Reading a nanobody interface on a Photorhabdus adhesin

A lysine projects from a helix of the target, an adhesin from Photorhabdus bodei, and meets aromatic and acidic side chains of the starting nanobody. Beside that helix lie short strands joined by a turn, which the nanobody also covers. Every structure here, and every rise or fall in binding, comes from computation and has not been checked by experiment.

Target sequence: MESKAYDSRLPIPEVTKASNGFEIKSNTKHTPGAQGFRPNAGVEPRNSLELFERSIPTKDPKIRLSIDSQGDIHRFFNESKDGTGAFHWSGSSGDKNNALGNRELKNFNKEIKELRNKK

Starting nanobody: QVQLAESGGGLVQAGGSLRLSCAASGRPFETLFTGWFRQAPGKERDFVAGIFWDGSDPYYADSVKGRFTITRDNYKNTLYLQMDSLKPEDTAVYYCKGFFYFEEDDTFEIVWGQGTLVTVSS

This is the structural model for those sequences.
């Protein structure tokens, strides 16, 4: 990570019911300074709850996507095999350490077309 | 594919102005997003300003609101950044970014330009 100051608190420290009806919690591997942080896993934005609340479903029911005001796609993932678990932020197209690449974005081209009106 | 080429950078005194251009060329594309980012030495690349395809008002970073203006010319496929009231802290390499759709192969791609250096002296 660069030398700029960062907030070591999780963006979403507890399981939170979002306005879209799904639950979300930050994974510690994505927050600099949190226990379990992994520098190459990508950095969750501080406004990830807001981004999740605007997210849309994809063809994969474990994955939801949103787009931010900087033109970046954000991915949220539900690890539960039965779909009852919480989502967590799992990457973005703008992350310098673990960016979603053009190959990954190709899988969701229909969803990305839908997102163009939901920034 | 598509290439983005920035121009217009240079050395300017504090309080001055510059206009950056970013020309897009290559195979046919539709634009979802275009914007300007900047990277100062030793820092991460930061958002400056952006425009979405849907015609909504441009987005600006708080640090440049009221001083910078982003515009787009769809005939020339060129994005502009008018930078007024420049400060030494605006010194950075400025990059343009495009998020494009290619109907030919039904794909989206994110493309970056090579960057143009802006140096603001006191």
């Amino acid at each position: 990570m660069e030398s700029k100051a960062y907030d070591s608190r999780l963006p979403i420290p507890e399981v939170t019911k979002a306005s879209n009806g799904f639950e979300i919690k930050s994974n510690t591997k994505h927050t600099p300074g949190a226990q379990g942080f992994r520098p190459n896993a990508g950095v969750e934005p501080r406004n990830s709850l807001e981004l999740f609340e605007r997210s849309i479903p994809t063809k994969d029911p474990k994955i939801r996507l949103s787009i931010d005001s900087q033109g970046d796609i954000h991915r949220f993932f539900n690890e539960s095999k039965d779909g009852t678990g919480a989502f967590h932020w799992s990457g973005s197209s703008g992350d310098k350490n673990n960016a979603l690449g053009n190959r990954e974005l190709k899988n969701f081209n229909k969803e990305i077309k839908e997102l163009r009106n939901k920034k | 594919q598509v290439q983005l080429a920035e121009s217009g950078g240079g050395l300017v005194q504090a309080g001055g102005s510059l206009r950056l251009s970013c020309a897009a060329s290559g195979r046919p594309f539709e634009t979802l997003f275009t914007g300007w980012f900047r990277q100062a030495p030793g820092k991460e690349r930061d958002f400056v300003a952006g425009i979405f395809w849907d015609g909504s008002d441009p987005y600006y970073a708080d640090s440049v609101k009221g001083r910078f203006t982003i515009t787009r010319d769809n005939y020339k496929n060129t994005l502009y950044l008018q930078m007024d009231s420049l400060k030494p802290e605006d010194t950075a390499v400025y990059y343009c970014k495009g998020f494009f759709y290619f109907e030919e192969d039904d794909t989206f791609e994110i493309v970056w330009g090579q960057g143009t250096l802006v140096t603001v002296s006191s």

Residues are numbered sequentially along each chain, without an antibody numbering scheme. The lysine is target K113, on the helix with N109, I112 and R116, and the turn includes Q70 and G71. All substitutions are in the binder. Each mutant is built on the running best, initially the starting nanobody, and compared with it. Substitutions carry forward only when a mutant takes its place.

1. Binder F108, in CDR3, lies against target N109, I112 and K113. What happens with the small, polar side chain of F108N? Prediction: the mutant scores far below the starting nanobody. No reliable bound arrangement emerges, which suggests that this stretch of helix needs a broad nonpolar cover.

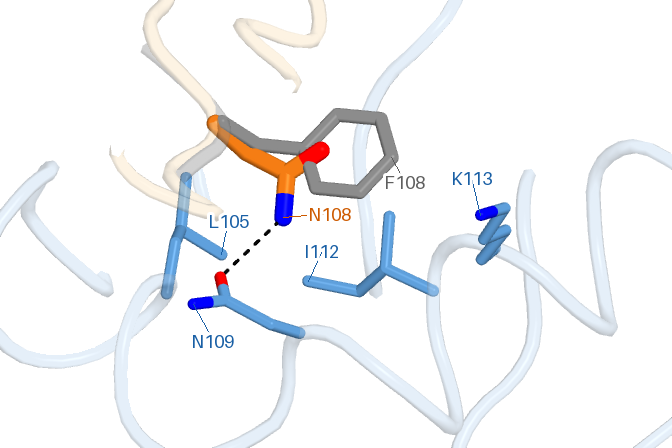
F108N beside target L105, N109, I112 and K113, with the old side chain gray, the new one orange and the target's residues blue. Here and below, any dashes link polar atoms that lie close in one sampled model; only those that persist from model to model count as bonds in the text.

2. How does the larger ring of F108W fare against the same target residues? Prediction: it comes out ahead and becomes the running best. Tryptophan keeps those contacts, reaches target R116 and hydrogen-bonds to the backbone of N109, while binder E30 and E44 gain salt bridges to target R116 and K96. Extra surface and a ring NH probably suit a helix that mixes nonpolar and polar groups.

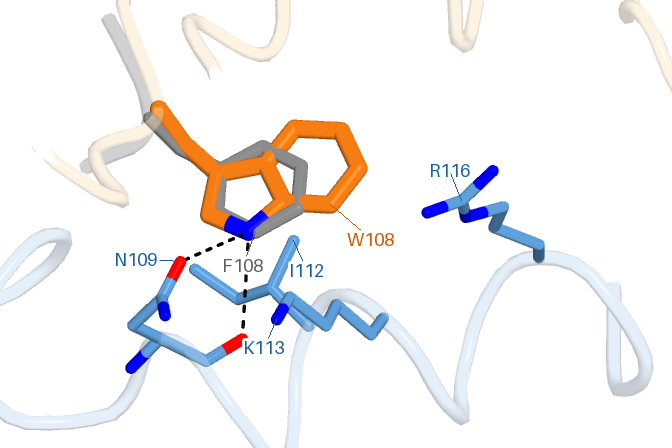
F108W with target N109, I112, K113 and R116.

3. Binder F99, also in CDR3, touches target I67 and I73. What does the more polar ring of F99H do there? Prediction: the mutant falls far behind. Histidine retains only I73, and binder D106 loses its salt bridge to target K113. A polar ring is likely a poor partner for isoleucines.

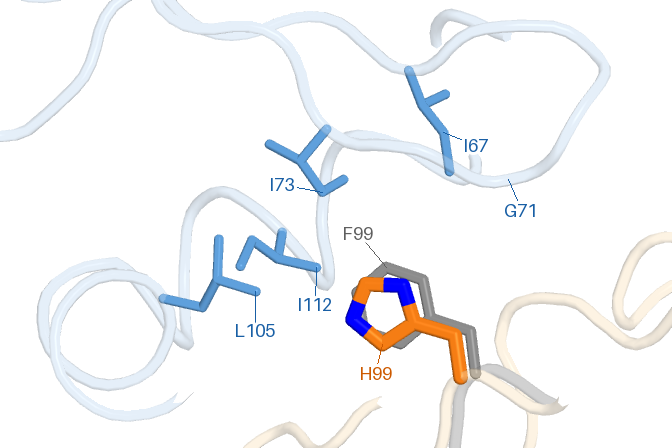
F99H near target I67, I73 and I112.

4. Binder Y59, in CDR2, rests against target S69. Does the acid introduced by Y59D change the outcome? Prediction: it scores about level, so tyrosine stays. Aspartate hydrogen-bonds to S69, but binder D54 and S56 lose their bonds to target K119. The gain and the losses may cancel.

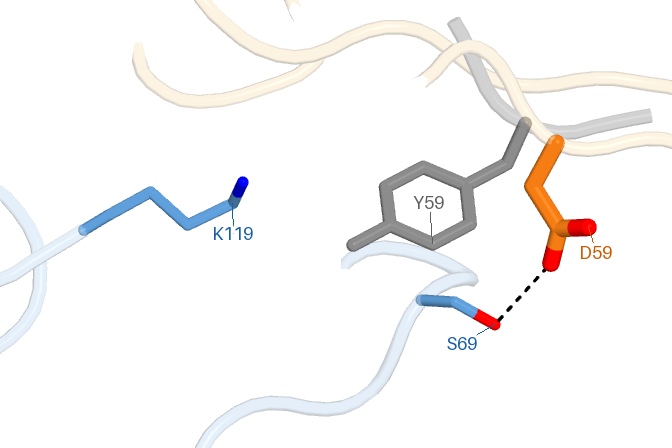
Y59D with target S69 and K119.

5. Binder Y101, in CDR3, both leans on target K113 and hydrogen-bonds to it. What follows from Y101E, which sets a negative charge by that lysine? Prediction: the mutant scores far below the running best. The complex cannot be modelled with confidence. Opposite charge apparently does not replace the ring's contact with the lysine, whose stem is nonpolar.

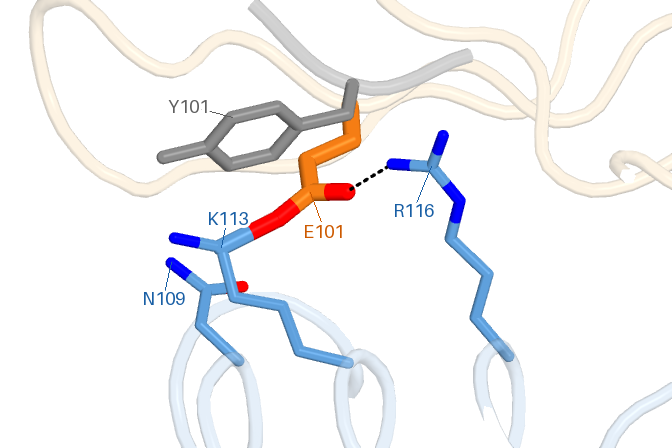
Y101E near target N109, K113 and R116.

6. Binder D106 forms a salt bridge with target K113, and its backbone hydrogen-bonds to N109. How does the bulky, neutral D106F compare? Prediction: it comes out far behind. No dependable pose is found. Phenylalanine cannot form the salt bridge, and it may also disturb the shape of the CDR3 loop.

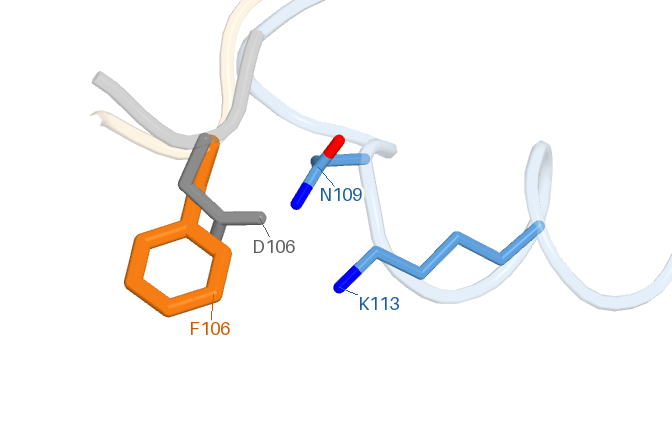
D106F overlaid on the earlier design's pose, with target N109 and K113.

7. Binder Y59 meets target S69, while F99 meets I67 and I73. What is the joint effect of Y59N+F99I? Prediction: the score is about unchanged, and neither is kept. Asparagine hydrogen-bonds to S69, and isoleucine contacts target G71 instead of the isoleucines. Target K113 exchanges its bonds with binder Y101 and D106 for salt bridges with E30 and E103, so the rearrangement may be an even trade.

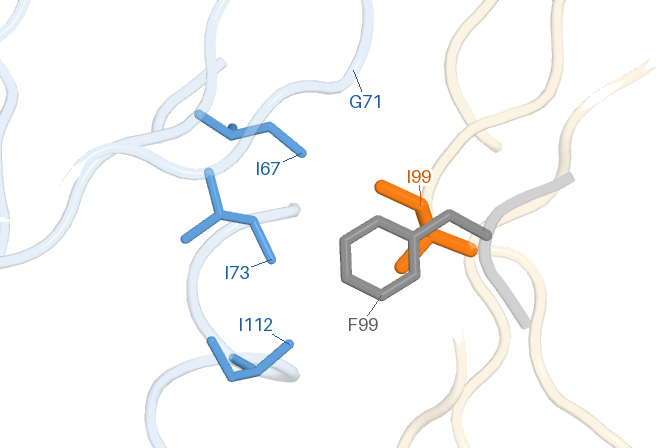
F99I with target I67, G71, I73 and I112.

8. Binder F52, in CDR2, spans target I67, S69 and K119, with Y59 also at S69. Where does F52L+Y59F land? Prediction: roughly level with the running best, which stays in place. Leucine only grazes I67 and D68, while phenylalanine keeps the S69 contact. Binder W53 picks up target I67, L115 and the backbone of R116, perhaps making up for the smaller side chain next door.

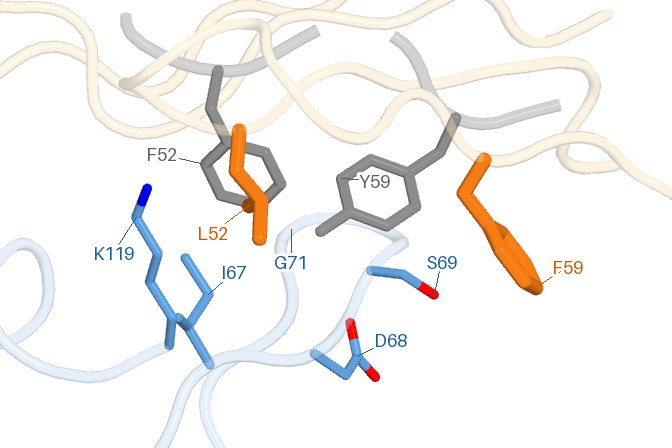
F52L+Y59F with target I67, D68, S69, G71 and K119.

9. Binder K97, at the base of CDR3, hydrogen-bonds to the backbone of target Q70 and G71 and forms a salt bridge with D72. What does K97Y make of this turn? Prediction: the mutant scores far below. Its placement on the target is uncertain. Lysine's slim, charged tip seems to fit the backbone oxygens and the acid in a way a neutral ring cannot.

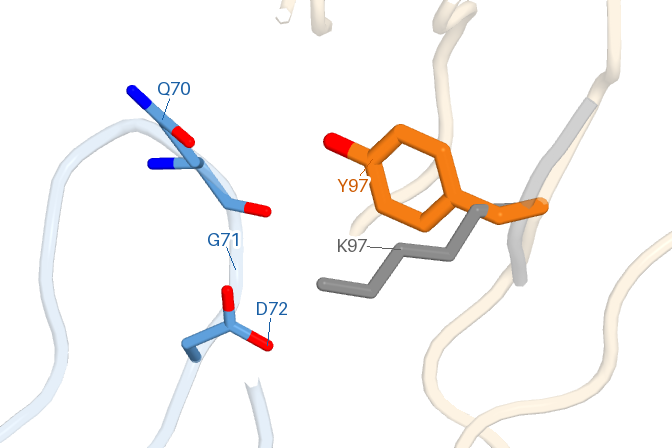
K97Y overlaid on the earlier design's pose, with target Q70, G71 and D72.

10. Binder L32, in CDR1, touches target I67 and R116. How much does L32I, which only moves a branch, matter? Prediction: it comes out far ahead and is the new running best. Isoleucine keeps only R116, but binder W108 now reaches target I73. Target K113 gains salt bridges with binder E30 and E103 while losing its bonds to Y101 and D106. The local contacts do not explain so large a gain, which may come from the loops settling differently.

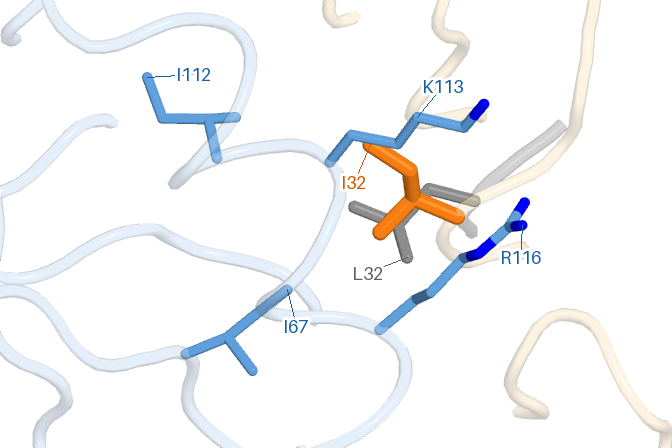
L32I with target I67, I112, K113 and R116.

11. Binder D106 now holds target N109 through its backbone, and W108 sits among target I73, G101, N102, L105, N109 and I112. What comes of D106L+W108N? Prediction: the mutant drops far below the running best. No convincing complex forms. Losing the large ring is a plausible cause, given mutant 1, but the pair does not separate the two effects.

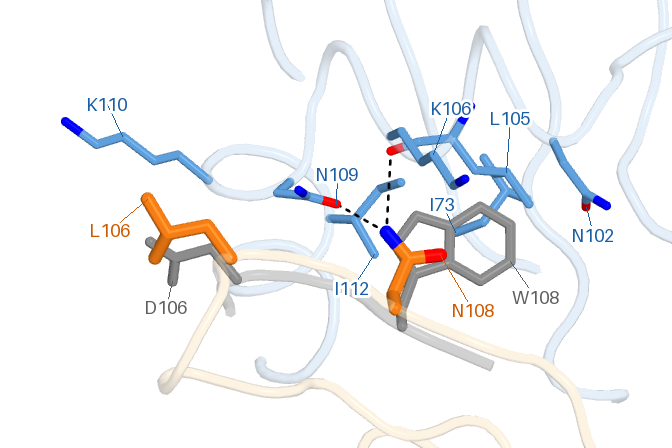
D106L+W108N near target I73, N102, L105, N109 and I112.

12. Binder F33, in CDR1, covers target Q70 and G71. How does the flexible amide of F33Q compare? Prediction: it finishes far behind. The model cannot settle on a pose. Glycine has no side chain and leaves the turn's backbone exposed, which probably favors a flat ring lying over it.

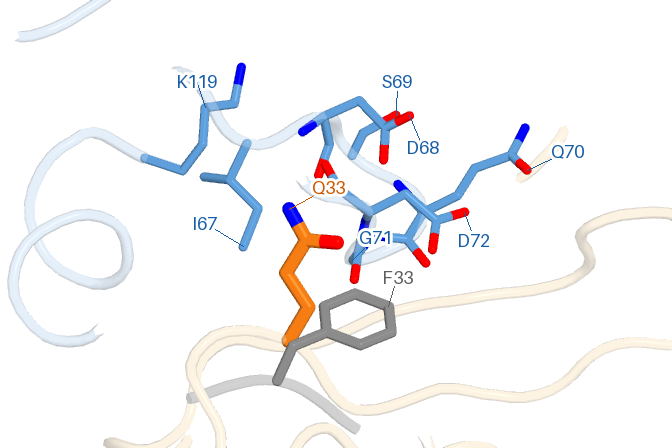
F33Q overlaid on the earlier design's pose, with the target segment I67 to D72.

13. Binder D106 still meets target N109 only through its backbone. What happens when D106K reverses its charge? Prediction: the mutant scores far below, without a trustworthy bound structure. A lysine could be repelled by target K110 and K113. Since phenylalanine also fares badly here, aspartate may instead be supporting the loop's shape, a role that contacts with the target would not reveal.

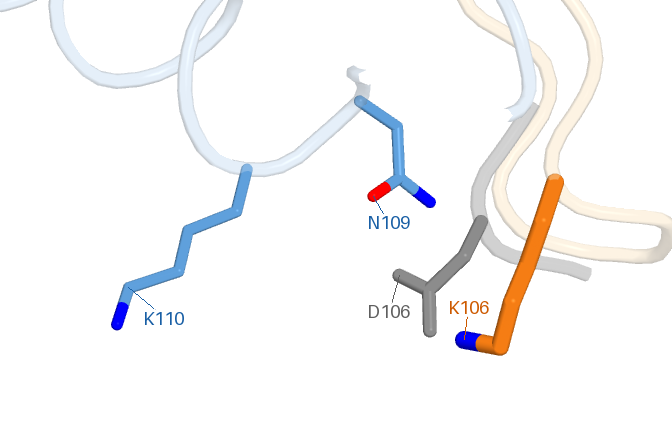
D106K with target N109 and K110.

14. Binder T107 makes only glancing contact with target N109. What does the larger side chain of T107Y bring? Prediction: it comes out far behind. Tyrosine does reach target K106, so the contacts leave the loss unexplained. The loop may prefer a compact, branched residue between D106 and W108.

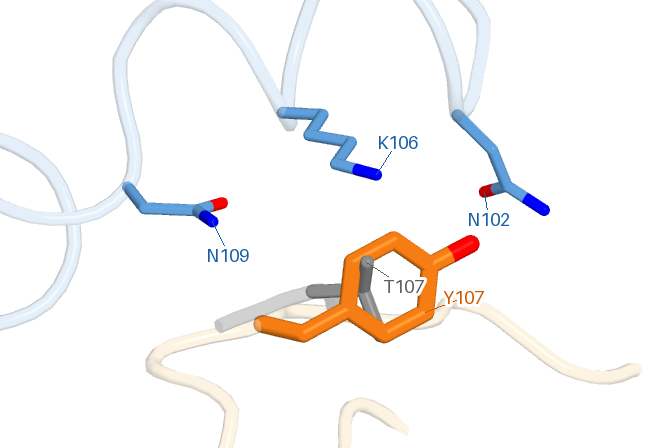
T107Y with target N102, K106 and N109.

15. Binder F99 now touches target I67, I73 and I112. How does F99I do on its own? Prediction: it scores about even, and phenylalanine stays. Isoleucine again turns to target G71, while binder I32 takes up contact with I112. Set against the histidine result, this suggests that nonpolar character matters more here than a ring.

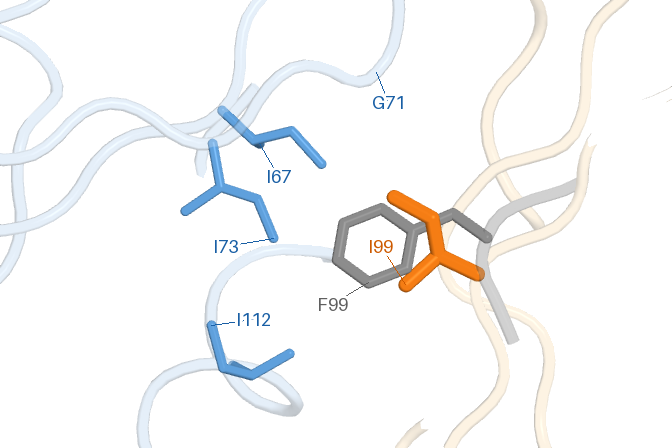
F99I with target I67, G71, I73 and I112.

16. Binder Y101 lies along target K113, now without a hydrogen bond. What is the effect of the neutral, polar Y101Q? Prediction: the mutant falls far below the running best. Glutamine hydrogen-bonds to target N109 but leaves K113, and binder W108 loses target I73 and G101. As with glutamate, a polar tip seems a poor exchange for nonpolar surface.

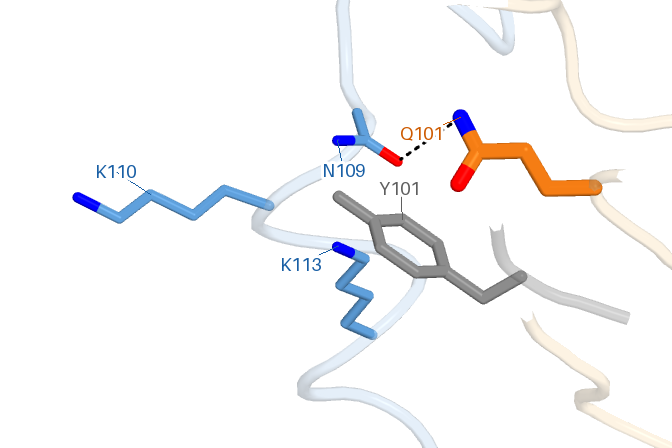
Y101Q with target N109, K110 and K113.

17. Binder F99 contacts target I67, I73 and I112, and Y101 contacts K113. How do the leucines of F99L+Y101L compare with these rings? Prediction: the mutant scores above the running best and replaces it. L99 keeps I73, and L101 fits against N109, I112 and K113. The backbones of binder F102 and D106 gain hydrogen bonds to target N109 and N107, respectively. Smaller nonpolar side chains may let CDR3 nestle along the helix, though neither substitution can be credited alone.

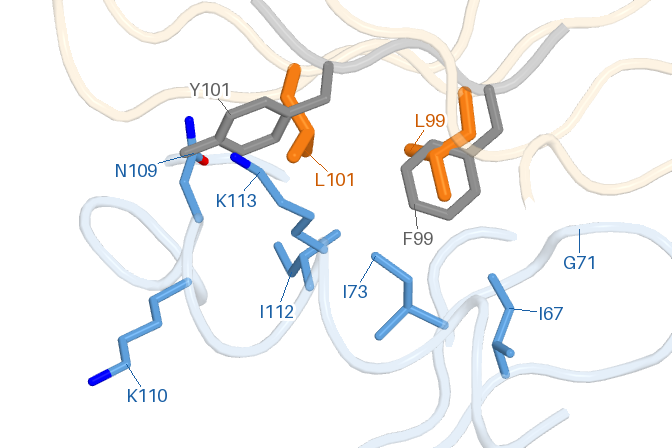
F99L+Y101L with target I67, I73, N109, I112 and K113.

18. Binder K97 bonds to the backbone of target Q70 and to D72, while L101 covers N109, I112 and K113. What results from K97R+L101D? Prediction: it comes out far behind, and no credible pose remains. Aspartate at 101 echoes the earlier polar replacements and could account for the loss. Arginine keeps the charge at 97, but its own effect is unknown.

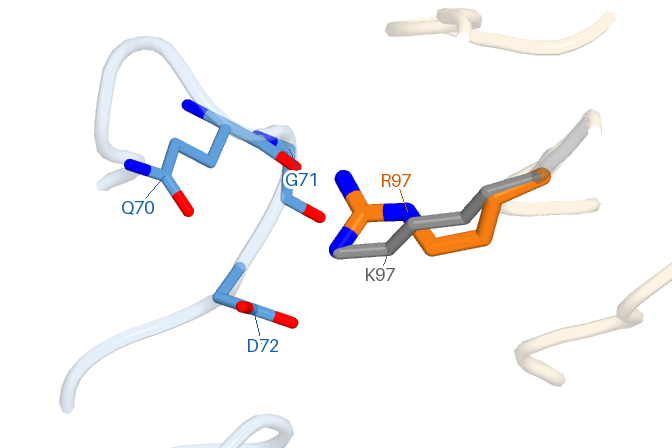
K97R overlaid on the earlier design's pose, with target Q70, G71 and D72.

The overall best is mutant 17, which carries L32I+F99L+Y101L+F108W. It scores far above the starting nanobody in the prediction, and its interface is modelled with confidence.

Final nanobody: QVQLAESGGGLVQAGGSLRLSCAASGRPFETIFTGWFRQAPGKERDFVAGIFWDGSDPYYADSVKGRFTITRDNYKNTLYLQMDSLKPEDTAVYYCKGLFLFEEDDTWEIVWGQGTLVTVSS

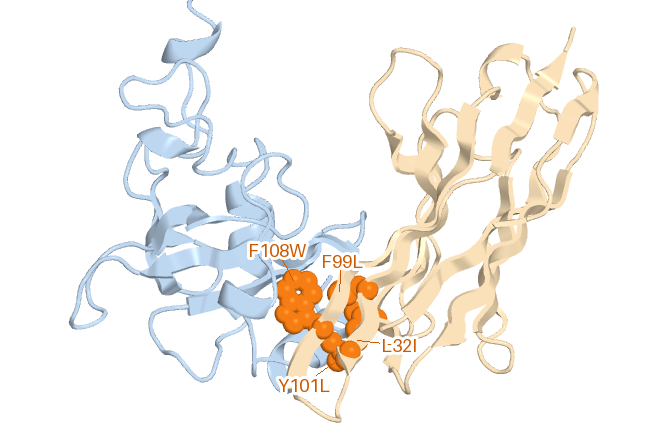
The whole final complex, with the target pale blue, the binder pale orange and the side chains that differ from the start as orange spheres.

For this target, the predictions favor nonpolar cover over the helix and the neighboring strand. Binder position 108 does best with tryptophan, which ends up among target I73, L105 and I112 and hydrogen-bonds to N102. Position 99 needs a nonpolar side chain near I73, and position 101 needs one along K113, with paired leucines the best combination tried. Isoleucine is preferred to leucine at 32, beside target R116.

At the turn, the predictions favor keeping the ring of binder F33 over target Q70 and G71, and K97 paired with D72. They also favor keeping D106 and the compact T107 in CDR3. Position 59 is tolerant, and 52 accepts leucine, at least alongside Y59F. The changes to avoid are polar replacements at 33, 99 and 101, asparagine at 108, phenylalanine or lysine at 106, and tyrosine at 97 or 107. Although the site is rich in lysine, a new acid or hydrogen bond is not expected to repay the loss of nonpolar contact along its helix.